# An antibody Fv against an XRE family regulator

The binder covers a mostly helical surface of its target, an XRE family transcriptional regulator from the Terrabacteria group. The patch combines small nonpolar side chains, glutamines and charged residues with backbone exposed in the loops between helices.

Target sequence: MARISSPASEHIGARITAVRKSQHMTVDQLGVASRIDSSNIRSYESGRALMSLPSLVRIAEALGVEAGQLLDGVTSQMFGR

Starting Fv: VH: QVQLVQSGAEVKKPGSSVKVSCKASGGTLLDYAVSWVRQAPGQGLEWMGGIIRLLDATNYAQKFQGRVTITADESTSTAYMELSSLRSEDTAVYYCARSDSRYQLGSLEYWGRGTLVTVSS VL: DIQMTQSPSTLSASVGDRVTITCRASEGFHFLLAWYQQKPGKAPKLLIYKTSSLQSGVPSRFSGSRSGTEFTLTISSLQPDDFATYYCQQSGFSSVTFGGGTKVEIK

Folding the sequences together gives this model.
């Protein structure tokens, strides 16, 4: 499977990691709460893969934040176009 | 409707412990996050800690870390809060509250009536 | 822990007044916020959850909003039943923080 990495996916992943760690939540706990496999959570947090909009919303709900907060600072240029 | 039933009022001596129970009438208390909140006379609300059973997570306010223990008994669907090394400043009404959330501490949708704990020598 | 600074601590108002209560979060991440009403001798009652969602059975004169790290509870036309103490509450996975409270008193 081809991995898709971009400045956007790295930015969003880093924000997920920061919010999760600020709450002392493990990747496995986030996976259970979001109904997403922990391996996929790790890929999203590292920026190696970009999640779908439904997955972004589920992650935001599991973290107790609005989805827009995970996108804060993202621009179209960060997707390389 | 969900009603949270707490154990009765207690009078305690300094240095002792108190354990308060909380159970939902006709409900699934432990499928949601459960918090313990206290209120001293004339004072505001103070969160003590909470349990998120579905994630095996128990969290405590820093002020109470080391003195408070929050547990759950799944067989009786009952939550407990135990506060040790009691002082006069611990005189308060102790509330249990059930969250609207399964995986976050969340908003406290249902509250018990409170348990008055009086600490006096 | 996130600190919530609630203001004012006391507010004098008349029936019919528009009342505004503010809470400010100490950090840039904004977890969802709740508002509670409490009357003497009673447990708190949830009014607003997720910043702006009205709890079932709560009158529509209550509303919640956010601007940056500031959260606002508004009572559009104060009624006699609304004289009480109000608390904001922030929560996440690891902690809950209440504001210090606002007592709304008859003028």
């Amino acid at each position: 499977m081809a991995r898709i990495s971009s400045p956007a996916s790295e930015h969003i992943g880093a924000r997920i990691t920061a919010v999760r760690k600020s709450q002392h939540m493990t990747v496995d706990q986030l996976g259970v709460a979001s109904r997403i496999d922990s391996s996929n959570i790790r890929s999203y947090e590292s920026g190696r893969a970009l999640m779908s909009l439904p997955s972004l919303v589920r992650i935001a709900e599991a973290l107790g934040v609005e989805a827009g907060q995970l996108l804060d600072g993202v621009t179209s240029q960060m997707f390389g176009r | 409707q969900v009603q949270l039933v707490q154990s009765g009022a207690e009078v305690k001596k300094p240095g002792s412990s108190v354990k308060v129970s909380c159970k939902a009438s006709g409900g699934t208390l432990l499928d949601y996050a459960v918090s313990w909140v206290r209120q001293a006379p004339g004072q505001g609300l103070e969160w003590m800690g909470g349990i998120i059973r579905l994630l095996d997570a128990t969290n405590y306010a820093q002020k109470f870390q080391g003195r408070v223990t929050i547990t759950a008994d799944e067989s009786t669907s009952t939550a407990y809060m135990e506060l040790s090394s009691l002082r006069s400043e611990d005189t308060a009404v102790y509330y249990c509250a059930r969250s609207d959330s399964r995986y976050q501490l969340g908003s406290l949708e249902y509250w018990g009536r409170g348990t008055l704990v009086t600490v006096s020598s | 822990d996130i600190q919530m600074t609630q203001s004012p601590s006391t507010l004098s108002a008349s029936v019919g007044d528009r009342v505004t209560i503010t809470c400010r979060a100490s950090e840039g991440f904004h977890f969802l916020l709740a508002w509670y009403q409490q009357k003497p001798g009673k447990a708190p009652k949830l009014l607003i959850y997720k910043t702006s969602s009205l709890q079932s059975g709560v009158p529509s004169r209550f509303s919640g909003s956010r601007s940056g790290t500031e959260f606002t509870l508004t009572i559009s036309s104060l009624q006699p039943d609304d004289f009480a103490t109000y608390y904001c509450q922030q929560s996440g996975f690891s902690s809950v923080t209440f504001g210090g409270g606002t007592k709304v008193e008859i003028k």

All structures and binding effects here come from computation, not from measurement. Numbering is sequential along each chain rather than by an antibody scheme. Binder residues are marked VH or VL, and unmarked residues are the target's. Each mutant is compared with the parent, the best design so far.

## CDR-L1 and CDR-H3

Q: What do VL F29M and VL F31H do together?

A: The pair is predicted to be neutral. VL Phe29 rests against Val19, whereas methionine finds no steady partner. VL Phe31 lies against Gln23, whereas histidine only grazes Gly64, and VL Ser94 also stops packing against Gln23. The contacts do not explain why these losses cost so little. The parent stays.

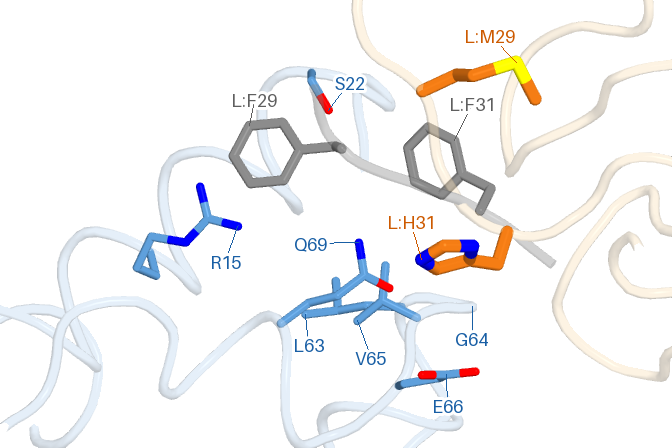
VL F29M and VL F31H near Arg15, Ser22, Gly64 and Glu66, with old side chains gray, new ones orange and target residues blue. In every panel, a dashed line is a polar contact in that particular model; only those that persist from model to model count as bonds in the text.

Q: How does a mutant with VH Y103F and VL L32V compare?

A: It too is predicted to be neutral and is not kept. VH Phe103 meets Ala33 as tyrosine does, suggesting that the ring supplies this contact without needing the hydroxyl. The shorter VL Val32 gives up only leucine's faint touch on Gly64 and Glu66. VL Ser94 again loses its packing on Gln23.

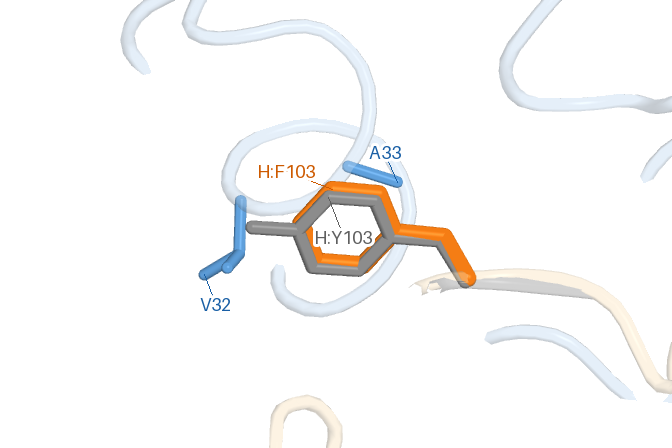
VH Y103F beside Val32 and Ala33.

## The Gln23 loop and its surroundings

Q: What happens with VL F93V in CDR-L3?

A: The change is predicted to be strongly deleterious. VL Phe93 spreads over Gln23, His24, Met25 and Gln29, while its backbone hydrogen-bonds to Gln23. With valine, no reliable binding pose emerges. A short, branched side chain probably cannot cover the area that the flat ring does.

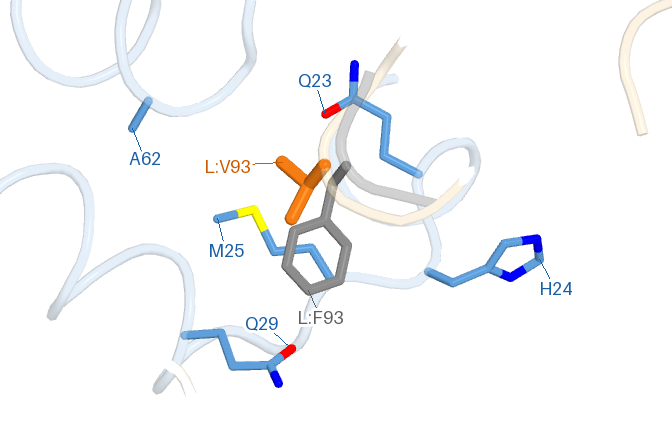
VL F93V with Gln23, His24, Met25 and Gln29.

Q: What is the effect of pairing VL F29I with VL L32F?

A: This mutant is predicted to be deleterious. In the parent, VL Phe29 touches Val19 and VL Leu32 brushes Gly64 and Glu66, but the mutant cannot be placed with confidence. Both changes reshape CDR-L1, and this comparison cannot separate them.

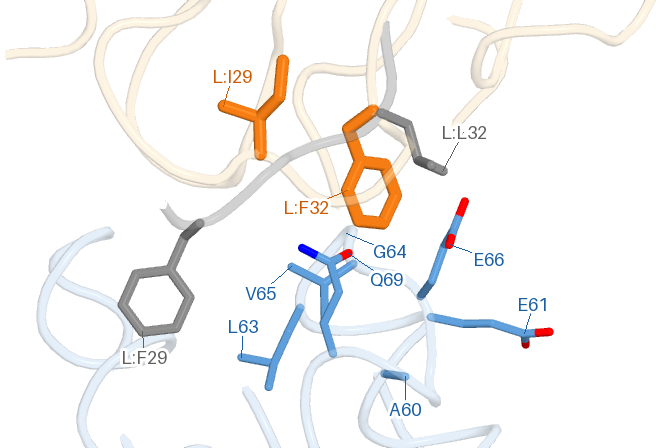
VL F29I and VL L32F on the parent's pose, near Leu63, Gly64, Val65 and Glu66.

Q: How does VH L55I in CDR-H2 fare?

A: It is predicted to be deleterious. Isoleucine keeps leucine's packing against Val32 but loses the backbone hydrogen bond to Gln29. Elsewhere, VH Gln104 leaves Gly64 and VL Phe93 leaves His24. The two side chains are isomers, so the likely issue is shape: branching next to the backbone may shift the loop.

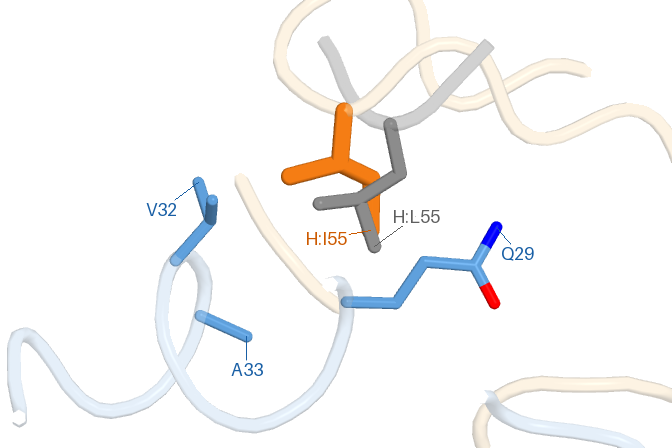
VH L55I with Gln29, Val32 and Ala33.

Q: What follows from VL F93Q?

A: A strongly deleterious effect is predicted. The ring's contacts, from Gln23 to Gln29, give way to an uncertain pose. Glutamine is longer than valine and can form hydrogen bonds, but apparently neither property replaces a broad nonpolar face.

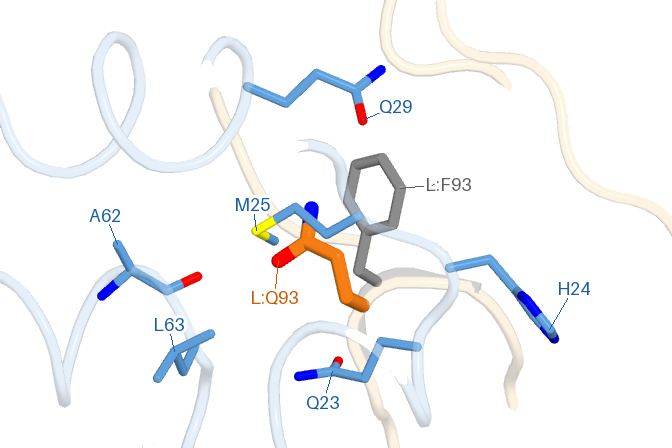
VL F93Q on the parent's pose, with Gln23, His24, Met25 and Gln29.

Q: And the neighbouring change, VL S94D?

A: It is predicted to be deleterious. VL Ser94 sits against Gln23 and hydrogen-bonds to its backbone, whereas the aspartate mutant has no dependable pose. A hydroxyl can donate a hydrogen bond to a backbone carbonyl and a carboxylate cannot, which may account for the difference.

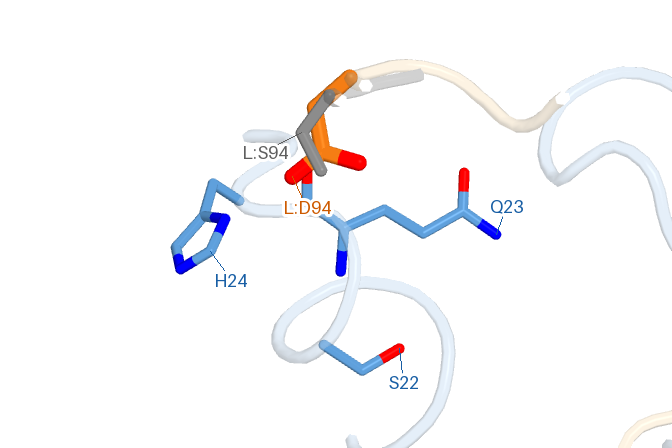
VL S94D beside Ser22, Gln23 and His24.

Q: What does VL F93W do?

A: It is predicted to be strongly deleterious. Tryptophan is aromatic, yet the model cannot settle on a complex that replaces phenylalanine's fit against Gln23, His24, Met25 and Gln29. The larger ring system may be too bulky, implying that the site selects for size and shape. The starting design remains the parent.

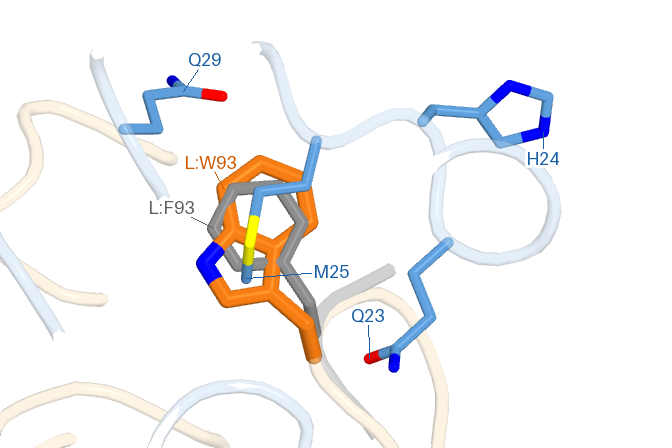
VL F93W with Gln23, His24, Met25 and Gln29.

## The light-chain loops

Q: What is the outcome of VL H30R?

A: The change is predicted to be beneficial, and this mutant becomes the parent. Arginine retains histidine's backbone hydrogen bond to Gln69 and adds packing against that residue, plausibly through its longer reach. VL Phe31 gains contact with Val19 and Gly64, while VH Gln104 trades its packing on Gly64 for a hydrogen bond to the Glu61 backbone.

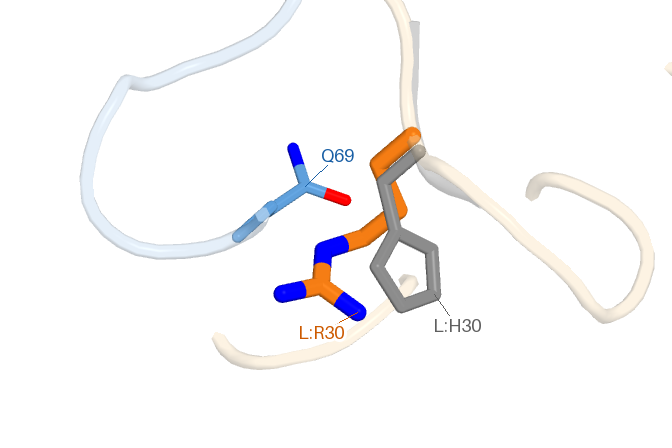
VL H30R beside Gln69.

Q: How do VL L32N and VL F93L perform together?

A: The combination is predicted to be strongly deleterious. In the new parent, VL Leu32 shares a backbone-to-backbone hydrogen bond with Gly64, and VL Phe93 covers Gln23, Met25 and Gln29. The mutant yields no trustworthy pose. Earlier results make loss of the ring a likely cause, although the asparagine may contribute.

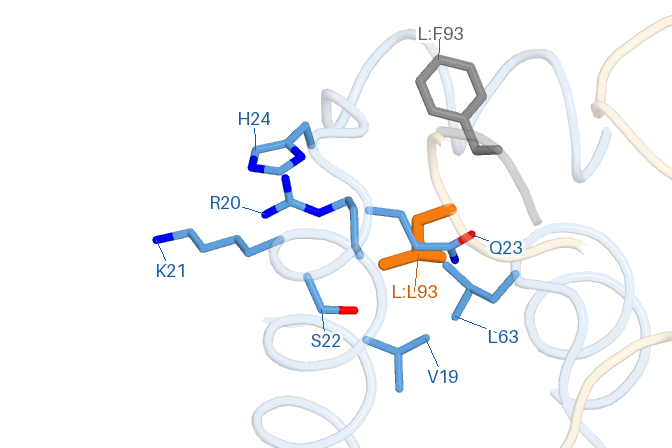
VL F93L on the parent's pose, near Val19, Ser22, Gln23 and His24.

Q: What about VL F31T?

A: The prediction is deleterious. VL Phe31 now spans Val19, Gln23, Gly64 and Val65, whereas threonine touches only Glu66. Also lost are the hydrogen bonds from VL Arg30 to Gln69 and from VH Gln104 to Glu61, along with VL Phe29's packing on Val19. A ring here may help seat the loop, which would fit the earlier tolerance of histidine in a double mutant.

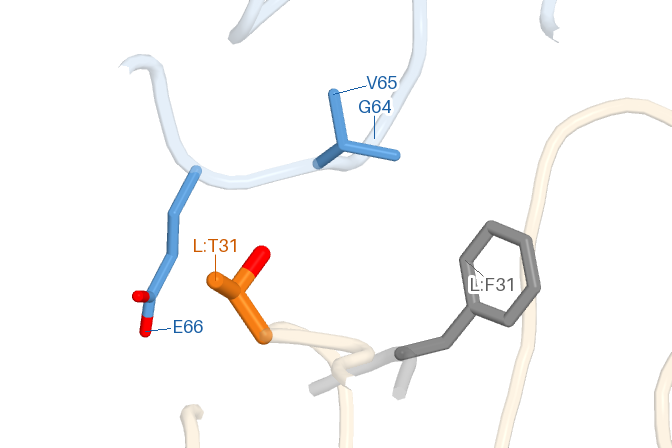
VL F31T with Gly64, Val65 and Glu66, the parent laid onto the mutant's pose.

Q: What results from VL F29I with VL G92L?

A: The pair is predicted to be strongly deleterious. In the parent, VL Phe29 lies along Arg15, Ala18 and Val19, and VL Gly92 just reaches Gln23. No convincing pose is found for the mutant. Isoleucine may fit the helix poorly, leucine may crowd Gln23, or both.

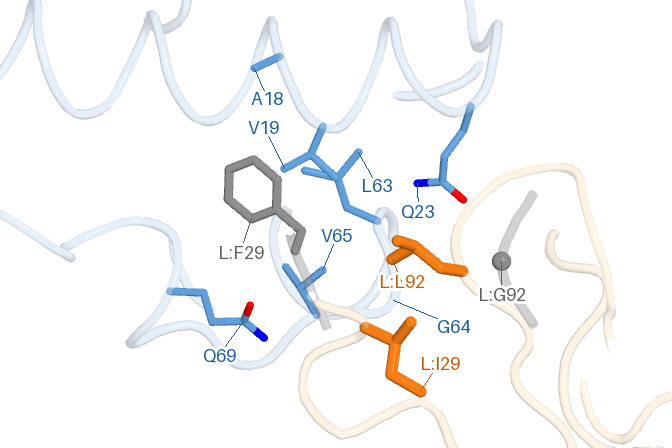
VL F29I and VL G92L on the parent's pose, near Ala18, Val19 and Gln23.

Q: What do VL S91G and VL G92S do together?

A: They are predicted to be beneficial, and both are carried forward. VL position 91 has no steady target contact before or after, but VL Ser92 packs against Gln23, which glycine only skims. VL Leu32 gains packing on Gly64, while VH Gln104 loses its bond to Glu61 and VL Phe29 leaves Arg15. Serine may fill a small gap as the relocated glycine lets the loop adjust, but neither change is tested alone.

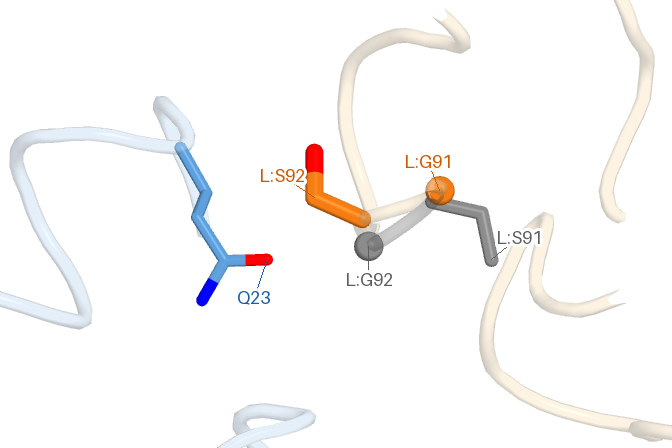
VL S91G and VL G92S near Gln23.

## CDR-H2 together with the light chain

Q: How does VH L55I behave alongside VL S92T?

A: This mutant is predicted to be deleterious. VL Thr92 touches Gln23 as serine does, but VH Ile55 keeps only Val32, losing both the packing and the backbone hydrogen bond at Gln29. VH Gln104 switches its bond from Ala62 to Glu61, and VL Phe93 leaves His24. VH Tyr103 picks up Val32 and VL Phe29 picks up Ser22. Since VH L55I is unfavorable alone, it is the likelier cause.

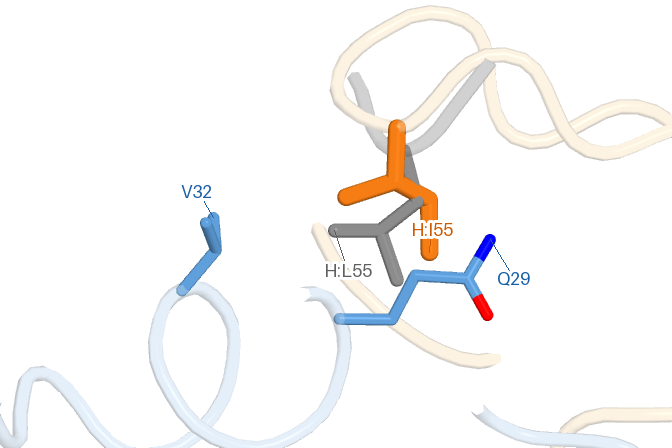
VH L55I with Gln29 and Val32.

Q: What comes of VH D56G with VL L32F?

A: The pair is predicted to be beneficial and forms the new parent. VL Phe32 keeps the backbone bond to Gly64 and extends leucine's packing on Gly64 and Val65 to Glu66. VH Tyr103 gains Val32, and VL Phe29 gains Ser22. VH position 56 makes no steady contact either way, so any effect of its glycine is probably indirect. Credit cannot be divided, and the earlier result with VL L32F may reflect its partner, VL F29I, or the different parent.

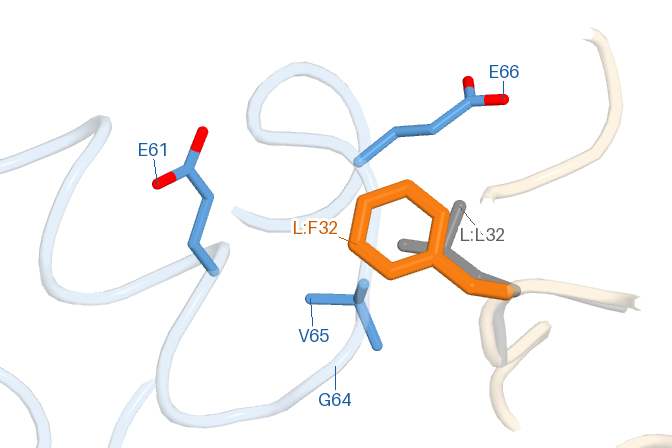
VL L32F with Glu61, Gly64, Val65 and Glu66.

Q: What does VH L55T do?

A: It is predicted to be strongly deleterious, so the parent stays. Leucine packs against Gln29 and Val32 and bonds to Gln29 through its backbone, while threonine leaves the pose unresolved. Threonine branches as isoleucine does but is smaller and more polar, which probably suits this patch even less.

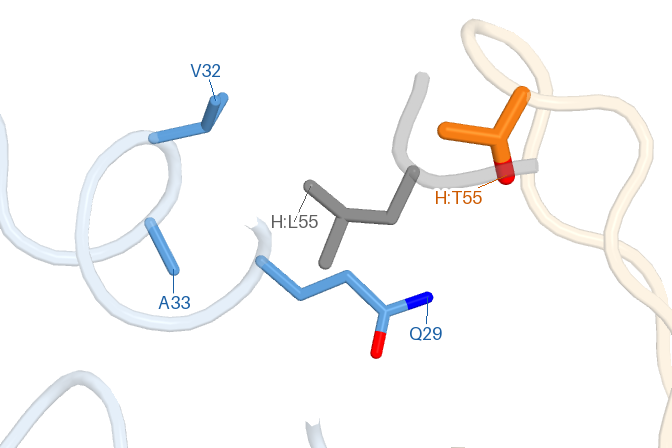
VH L55T on the parent's pose, with Gln29, Val32 and Ala33.

## What the target wants

The best design carries VH D56G with VL H30R, L32F, S91G and G92S. It is predicted to bind far better than the start, with moderate confidence in the modelled interface.

Final Fv: VH: QVQLVQSGAEVKKPGSSVKVSCKASGGTLLDYAVSWVRQAPGQGLEWMGGIIRLLGATNYAQKFQGRVTITADESTSTAYMELSSLRSEDTAVYYCARSDSRYQLGSLEYWGRGTLVTVSS VL: DIQMTQSPSTLSASVGDRVTITCRASEGFRFFLAWYQQKPGKAPKLLIYKTSSLQSGVPSRFSGSRSGTEFTLTISSLQPDDFATYYCQQGSFSSVTFGGGTKVEIK

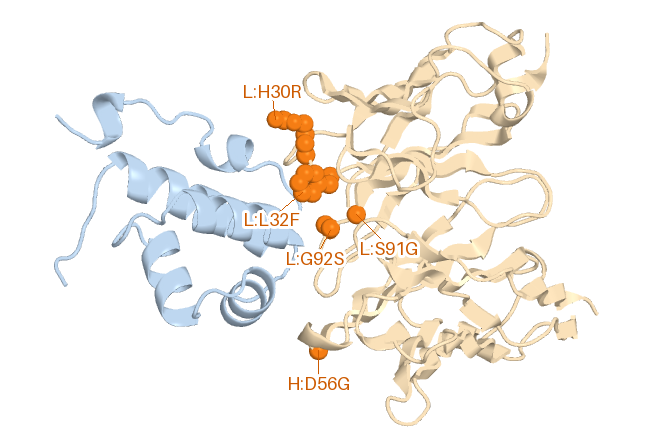
The final complex, with the target pale blue, the binder pale orange and side chains that differ from the start as orange spheres.

Around Gln23, the predictions favor phenylalanine at VL 93, flanked by serines at VL 92 and 94, with glycine at VL 91. At Gln29 and Val32 they favor leucine at VH 55, accompanied by glycine at VH 56. An aromatic ring at VH 103 covers Val32 and Ala33.

Along Val19 and the Gly64 loop, the favored design has phenylalanines at VL 29, 31 and 32, although one mutant with methionine at VL 29 and histidine at VL 31 is neutral. Arginine is preferred to histidine at VL 30, against Gln69. VH Gln104 hydrogen-bonds to Gln23 and the Ala62 backbone, and framework VL Arg66 forms a salt bridge with Glu66, but neither position is varied.

The predictions argue against valine, glutamine or tryptophan at VL 93, isoleucine or threonine at VH 55, threonine at VL 31 and aspartate at VL 94. Isoleucine at VL 29, asparagine at VL 32 and leucine at VL 92 or 93 are also suspect, though seen only in double mutants.